Client: Which surface of the target does this nanobody cover?

Consultant: A largely hydrophobic helix face and the neighbouring strands of a KTSC domain-containing protein from Paenibacillus. All structures and outcomes here are computed rather than measured, with each effect judged by scoring a predicted interface.

Client: The target sequence is: MKSNKKHTLTEDIHFFTAGLSGSLIIVWQEDPAGVYCEVGRGYVEAYTNKYVRVRNLQSGTKSLYSRDMTMFQTD

The starting nanobody is: EVQLVESGGGLVQPGGSLRLSCAASGFTFSEDRMYWVRQAPGKGLEWVSEISDDGSDIKYPDSVKGRFTISRDNAKNTLYLQMNSLRPEDTAVYYCAKQARDPYGWMKFYRGQGTLVTVSS

Co-folded model of the target and the binder:
Amino acid sequence: MKSNKKHTLTEDIHFFTAGLSGSLIIVWQEDPAGVYCEVGRGYVEAYTNKYVRVRNLQSGTKSLYSRDMTMFQTD
Amino acid sequence: EVQLVESGGGLVQPGGSLRLSCAASGFTFSEDRMYWVRQAPGKGLEWVSEISDDGSDIKYPDSVKGRFTISRDNAKNTLYLQMNSLRPEDTAVYYCAKQARDPYGWMKFYRGQGTLVTVSS
Repeated sequence: MKSNKKHTLTEDIHFFTAGLSGSLIIVWQEDPAGVYCEVGRGYVEAYTNKYVRVRNLQSGTKSLYSRDMTMFQTD
Repeated sequence: EVQLVESGGGLVQPGGSLRLSCAASGFTFSEDRMYWVRQAPGKGLEWVSEISDDGSDIKYPDSVKGRFTISRDNAKNTLYLQMNSLRPEDTAVYYCAKQARDPYGWMKFYRGQGTLVTVSS
């Protein structure tokens, strides 16, 4: 899977501003072969120093993603 | 429930001034760091200013430093942004914002509906 990077969220300020703006984010994680695959998309609801909580665009359910294992991207 | 209501936006010519206000309720305003952020058409959200709970720590990015002044009146639960020497690139929806840690350690964010500032000839 090929990532089409527009803006990668890595710092607390990035999650703060993305959450405030209601920006749609794309969530990517590596598969066992090291290829980034989209594992979700939605809106930042909250974060800690280790996790980002994302409200799923489609279902409205909430998913936790580890910040150190996950690439978050806005469009 | 946290409520933040911005006002004071409008149309102004380059070089002009506007003063934005943010009425806060539903939390202890005097205990929280407050922020102004803005979103220009088609752009991401940009941090514009922040002020500590007692007003002793104030920060601006270089893009607005010397032109914008954040202040607060804790007795009136109101945050202000004085904008001077306005430029077309300051055109944006301006939001009053805060973040707070919930009891489980999650950082939650809050903003109002925003107020539109248009700087144009």

Numbering is sequential along each chain, with no antibody scheme. In the binder's CDR3, Gln99 touches target Phe16 and hydrogen-bonds to Tyr47, while binder Phe109 covers target Phe16, Gly19, Leu20 and Val44 through Tyr47. What do Gln99Asn and Phe109Gln do together?

Consultant: The variant ranks lower and has no reliable predicted pose. Losing a broad hydrophobic contact could be responsible, but this pair alone cannot separate the mutations.

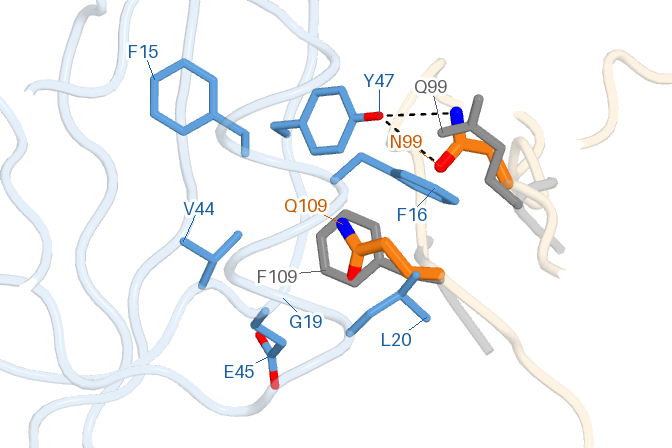
Binder Gln99Asn and Phe109Gln near target Phe16, Leu20 and Tyr47, with old side chains gray, new ones orange and target residues blue. In every panel, a dashed line is a polar contact in that particular model; the text follows the consensus of the predictions, so the two can differ.

Client: Binder Tyr35, in CDR1, rests against target Phe16. What about Tyr35Gly?

Consultant: Predicted affinity falls, and the binder's placement becomes uncertain. Glycine presumably leaves that hydrophobic ring less covered.

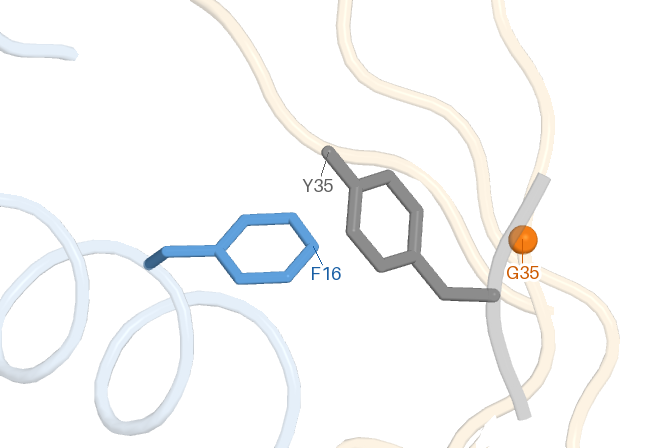
Binder Tyr35Gly beside target Phe16.

Client: And Gln99Asn alone, changing the contact with target Phe16 and Tyr47?

Consultant: It ranks about the same, so the starting sequence remains the working design. The shorter amide reaches Phe16 but loses the hydrogen bond. This points to Phe109Gln as the likely problem in the earlier pair.

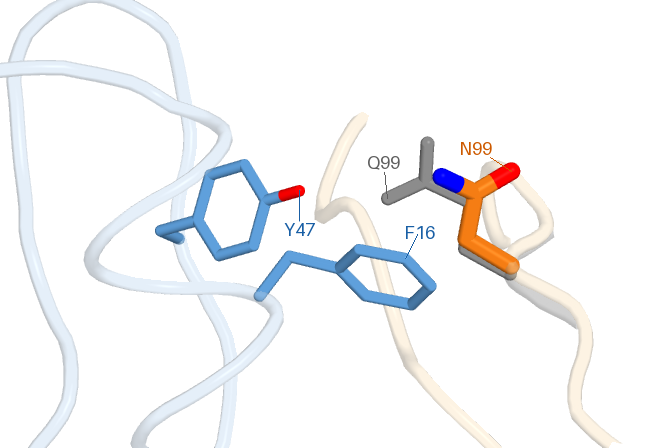
Binder Gln99Asn with target Phe16 and Tyr47.

Client: Gly105 in CDR3 only grazes target Tyr47 and Thr48. How does Gly105Glu fare?

Consultant: It is predicted to be damaging. No dependable pose emerges; perhaps the loop needs glycine's backbone freedom.

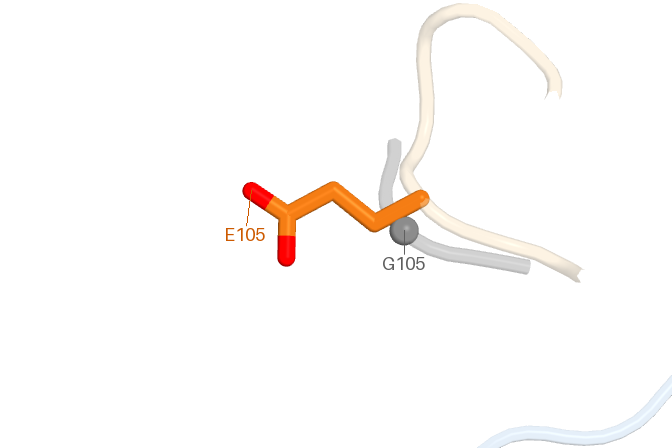
Binder Gly105Glu, with no target residue close enough to draw.

Client: Met107 in CDR3 lies against target Tyr47, and their backbones share a hydrogen bond. What does Met107Arg do?

Consultant: Predicted affinity rises, and this becomes the working design. Arginine preserves both interactions and adds a salt bridge to target Asp12. Its long stem probably substitutes for methionine while its charged tip supplies the gain.

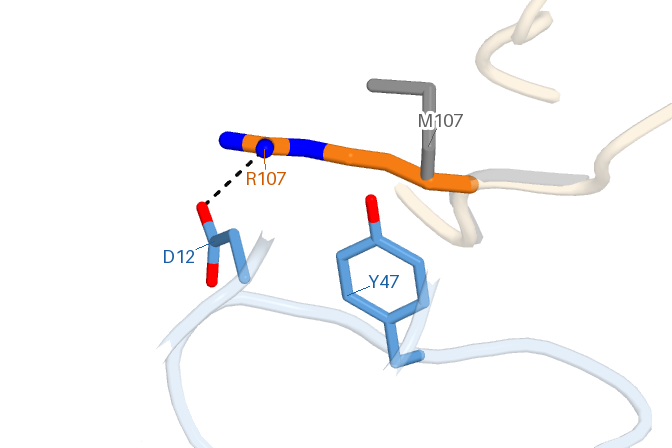
Binder Met107Arg with target Asp12 and Tyr47.

Client: Next door, binder Lys108 sits near target Arg53. What about Lys108Thr?

Consultant: That variant is superior by the score and is carried forward. Threonine only brushes target Glu45 and Ala46, so the benefit likely comes from removing repulsion between positive charges.

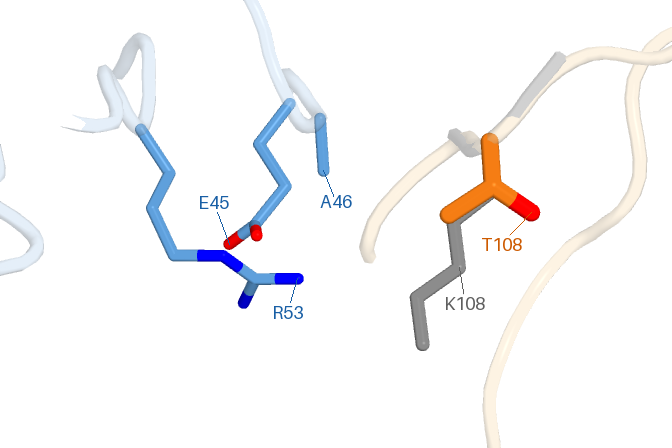
Binder Lys108Thr near target Glu45, Ala46 and Arg53.

Client: Binder Phe109 now touches target Phe16, Gly19, Leu20, Val44, Glu45 and Tyr47. What happens with Phe109Pro?

Consultant: It ranks higher and joins the working design. Proline keeps just the helix contacts, Phe16, Gly19 and Leu20, while binder Arg107 comes near the like-charged target Arg67. These contacts don't explain the gain; proline may hold CDR3 in a suitable shape.

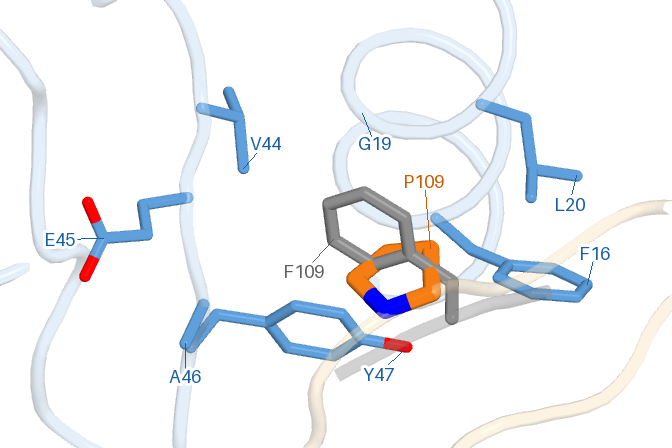
Binder Phe109Pro with target Phe16, Gly19, Leu20 and Val44 through Tyr47.

Client: Back at binder Tyr35, against target Phe16, what does Tyr35Phe do?

Consultant: It is predicted to be tolerated, without a gain, so tyrosine stays. Phenylalanine still meets Phe16, suggesting that the hydroxyl matters little.

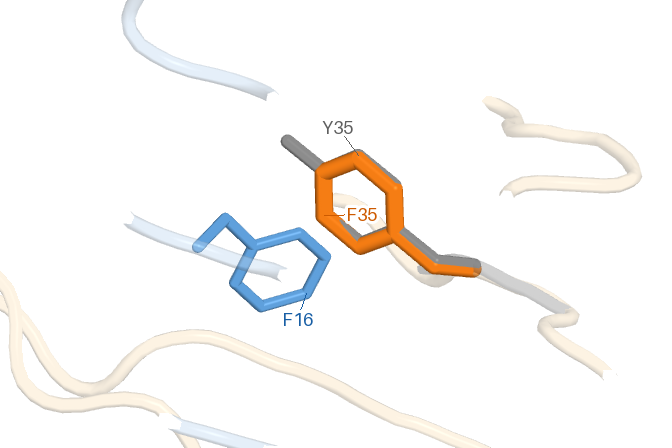
Binder Tyr35Phe beside target Phe16.

Client: Suppose Gln99Asn comes with Arg101Thr, also in CDR3. The glutamine contacts target Phe16 and Tyr47, while the arginine has no consistent target partner.

Consultant: The pair is predicted to be advantageous, and both mutations enter the working design. This time Asn99 keeps both the Phe16 contact and the Tyr47 hydrogen bond, while Thr101 finds no lasting partner. Elsewhere, binder Tyr35, Ala97 and Trp106 gain contacts with target Ile13, Phe16 and Val52, respectively. The interface may settle more snugly, but neither mutation can take the credit, since Gln99Asn alone is neutral in a different background.

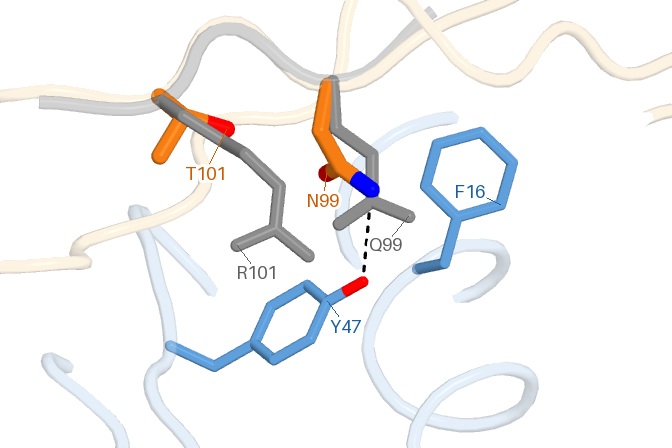
Binder Gln99Asn and Arg101Thr with target Phe16 and Tyr47.

Client: What about Glu50Arg with Arg107Tyr? Glu50, in CDR2, skims target Ile13. Binder Arg107 engages target Asp12 and Tyr47 and now also hydrogen-bonds to Asn49.

Consultant: By the model, this variant is less likely to bind. Tyr107 retains the Tyr47 interactions but loses those with Asp12 and Asn49, and Arg50 makes no stable target contact. The missing polar links may contribute, though either mutation could be responsible.

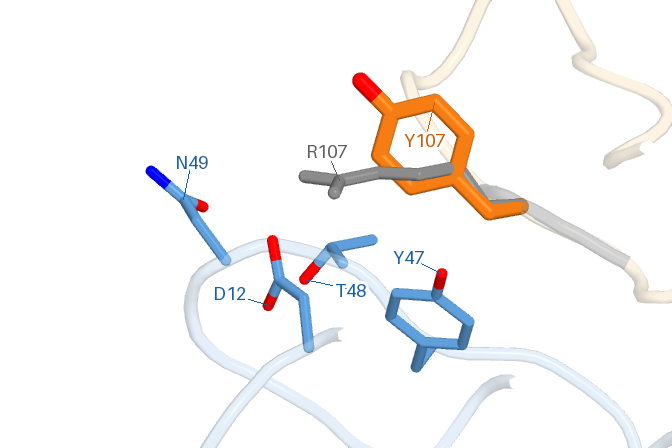
Binder Arg107Tyr with target Asp12, Tyr47, Thr48 and Asn49.

Client: Trp106 in CDR3 lies across target Ala46, Tyr47, Thr48, Tyr51, Val52, Arg53 and Leu64. How does Trp106Pro compare?

Consultant: Predicted affinity falls sharply. Proline reaches only Ala46 and Tyr47, and binder Arg107 loses its hydrogen bond to target Asn49. A small ring apparently cannot replace the broad indole over these strands, and it may also distort the loop.

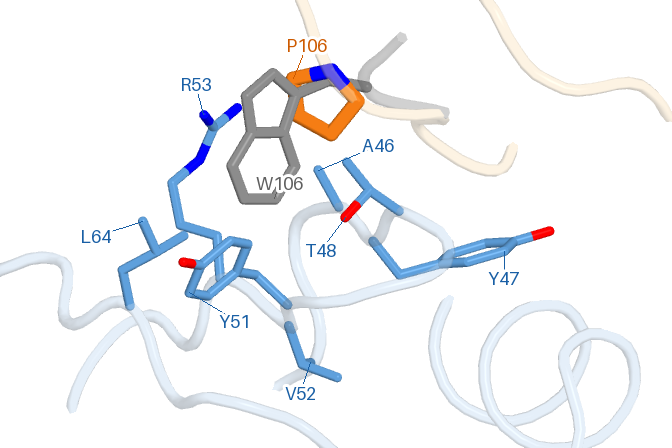
Binder Trp106Pro with target residues including Ala46, Tyr47, Tyr51, Arg53 and Leu64.

Client: And Arg107Lys, where the binder's arginine meets target Asp12, Tyr47 and Asn49?

Consultant: The ranking is essentially unchanged, and arginine stays. Lysine keeps the Tyr47 contact and backbone bond without the links to Asp12 or Asn49. Those links therefore seem dispensable, and arginine's earlier gain may owe more to positive charge near Asp12 than to a particular salt bridge.

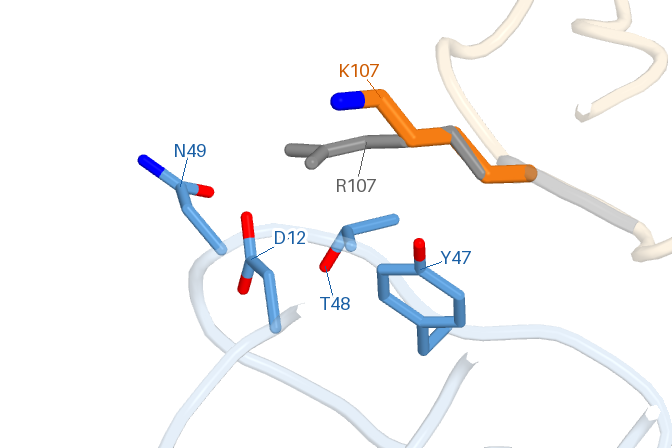
Binder Arg107Lys with target Asp12, Tyr47, Thr48 and Asn49.

Client: Binder Pro109 sits on target Phe16, Gly19 and Leu20. What does Pro109Tyr give?

Consultant: A far lower ranking, with no trustworthy pose. Tyrosine adds bulk and releases proline's backbone constraint, either of which could upset the fit.

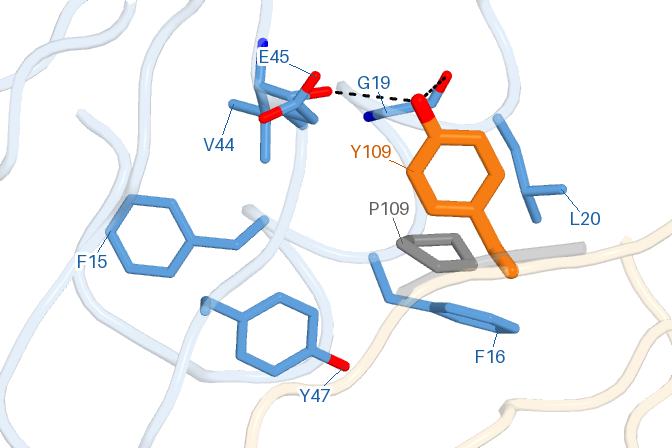
Binder Pro109Tyr near target Phe16, Gly19, Leu20 and Tyr47.

Client: And Pro109Trp, against that same helix patch?

Consultant: It is markedly inferior by the score, and the complex is again uncertain. Since phenylalanine fits here in the starting design, lost rigidity may matter alongside size.

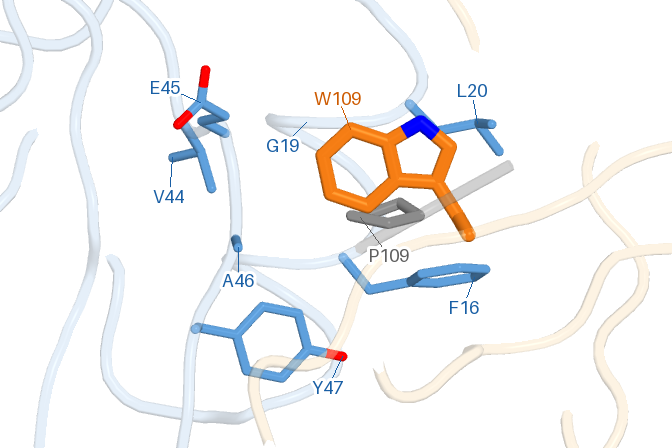
Binder Pro109Trp near target Phe16, Gly19, Leu20 and Tyr47.

Client: Ala97, at the base of CDR3, touches target Phe16 and Leu20. What about Ala97Tyr?

Consultant: It is predicted to be severely damaging. The model cannot place the binder with confidence, plausibly because a large ring has no room where alanine's methyl already meets the helix.

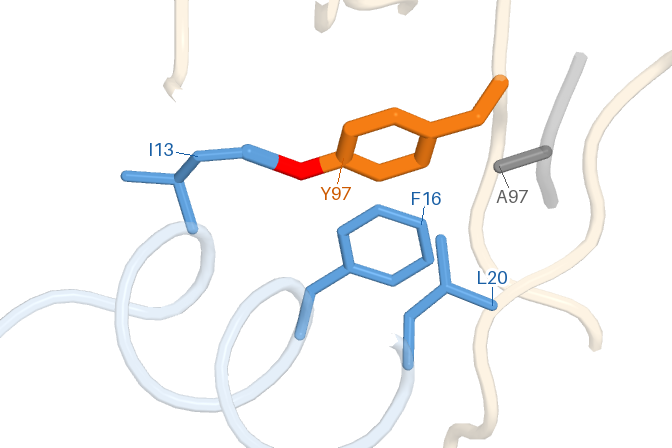
Binder Ala97Tyr with target Ile13, Phe16 and Leu20.

Client: Binder Gly105 still lightly touches target Tyr47 and Thr48. How does Gly105Tyr do?

Consultant: It ranks lower. Tyrosine makes only the same glancing contacts, although binder Pro109 now reaches target Tyr47. With glutamate also unfavorable, a backbone preference for glycine is a reasonable inference.

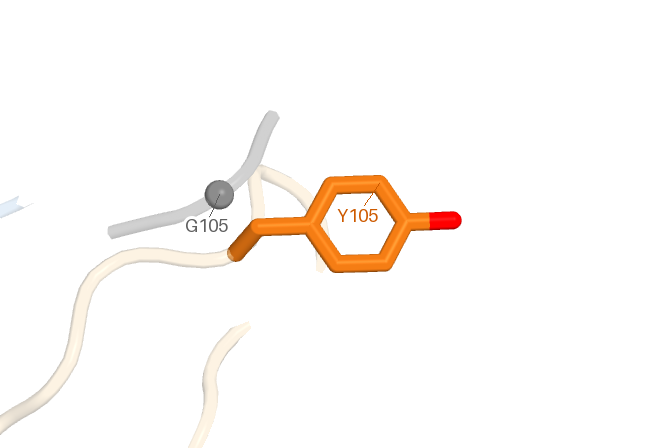
Binder Gly105Tyr, with no target residue close enough to draw.

Client: What about Tyr35Arg with Thr108Phe? Binder Tyr35 contacts target Ile13 and Phe16, while binder Thr108 just reaches target Glu45 and Ala46.

Consultant: Predicted affinity holds about level, so neither mutation is kept. Arg35 maintains the helix contacts, probably through its aliphatic stem. Phe108 lies more fully against Glu45 and Ala46, and binder Pro109 picks up target Tyr47. The added contact brings no net gain, though opposing effects could be cancelling.

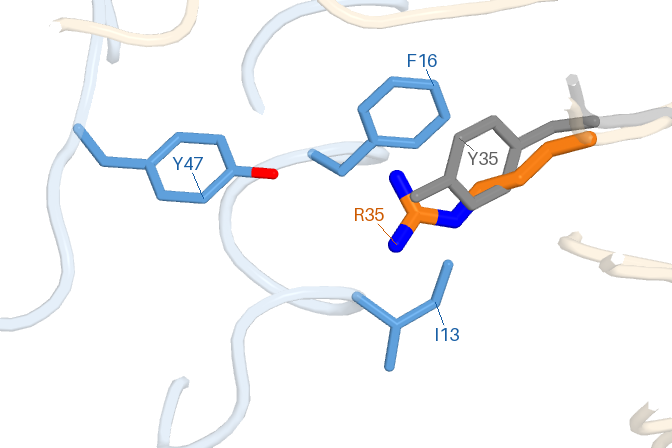
Binder Tyr35Arg with target Ile13, Phe16 and Tyr47.

Client: Which design is best overall?

Consultant: The working design carrying Gln99Asn, Arg101Thr, Met107Arg, Lys108Thr and Phe109Pro. It ranks far higher than the start, and its interface is confidently predicted.

Its sequence is: EVQLVESGGGLVQPGGSLRLSCAASGFTFSEDRMYWVRQAPGKGLEWVSEISDDGSDIKYPDSVKGRFTISRDNAKNTLYLQMNSLRPEDTAVYYCAKNATDPYGWRTPYRGQGTLVTVSS

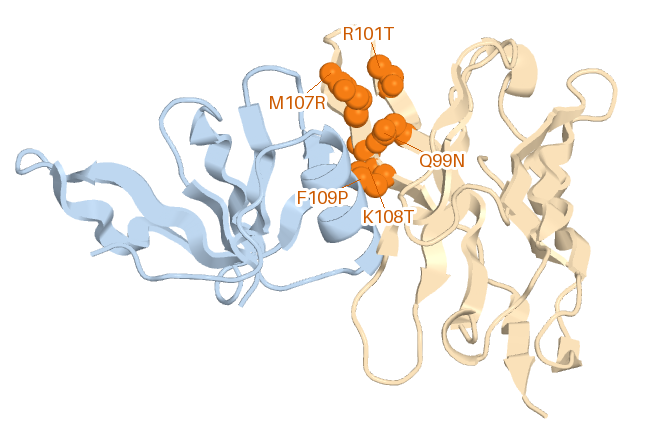
The whole final complex, with the target pale blue, the binder pale orange and side chains that differ from the start as orange spheres.

Client: So what does this target want from a binder?

Consultant: The predictions favor close hydrophobic cover of the target helix around Phe16 and Leu20. On the binder, that means a small residue at 97, proline at 109 and a side chain at 35 large enough to reach the helix. Binder framework residues Val37, Leu45, Trp47 and Arg111 complete that cover, although no variant tests them.

Along the target strands, the predictions favor the binder's broad Trp106, followed by a long, positive residue at 107 whose backbone pairs with target Tyr47. Binder Asn99, accompanied by Thr101, offers that tyrosine another hydrogen bond. Binder position 108 does better uncharged, and 105 as glycine.

The binder changes to avoid, by the model, are bulk at 97, aromatics or probably glutamine at 109, glycine at 35, proline at 106, a large side chain at 105, and positive charge at 108 beside target Arg53.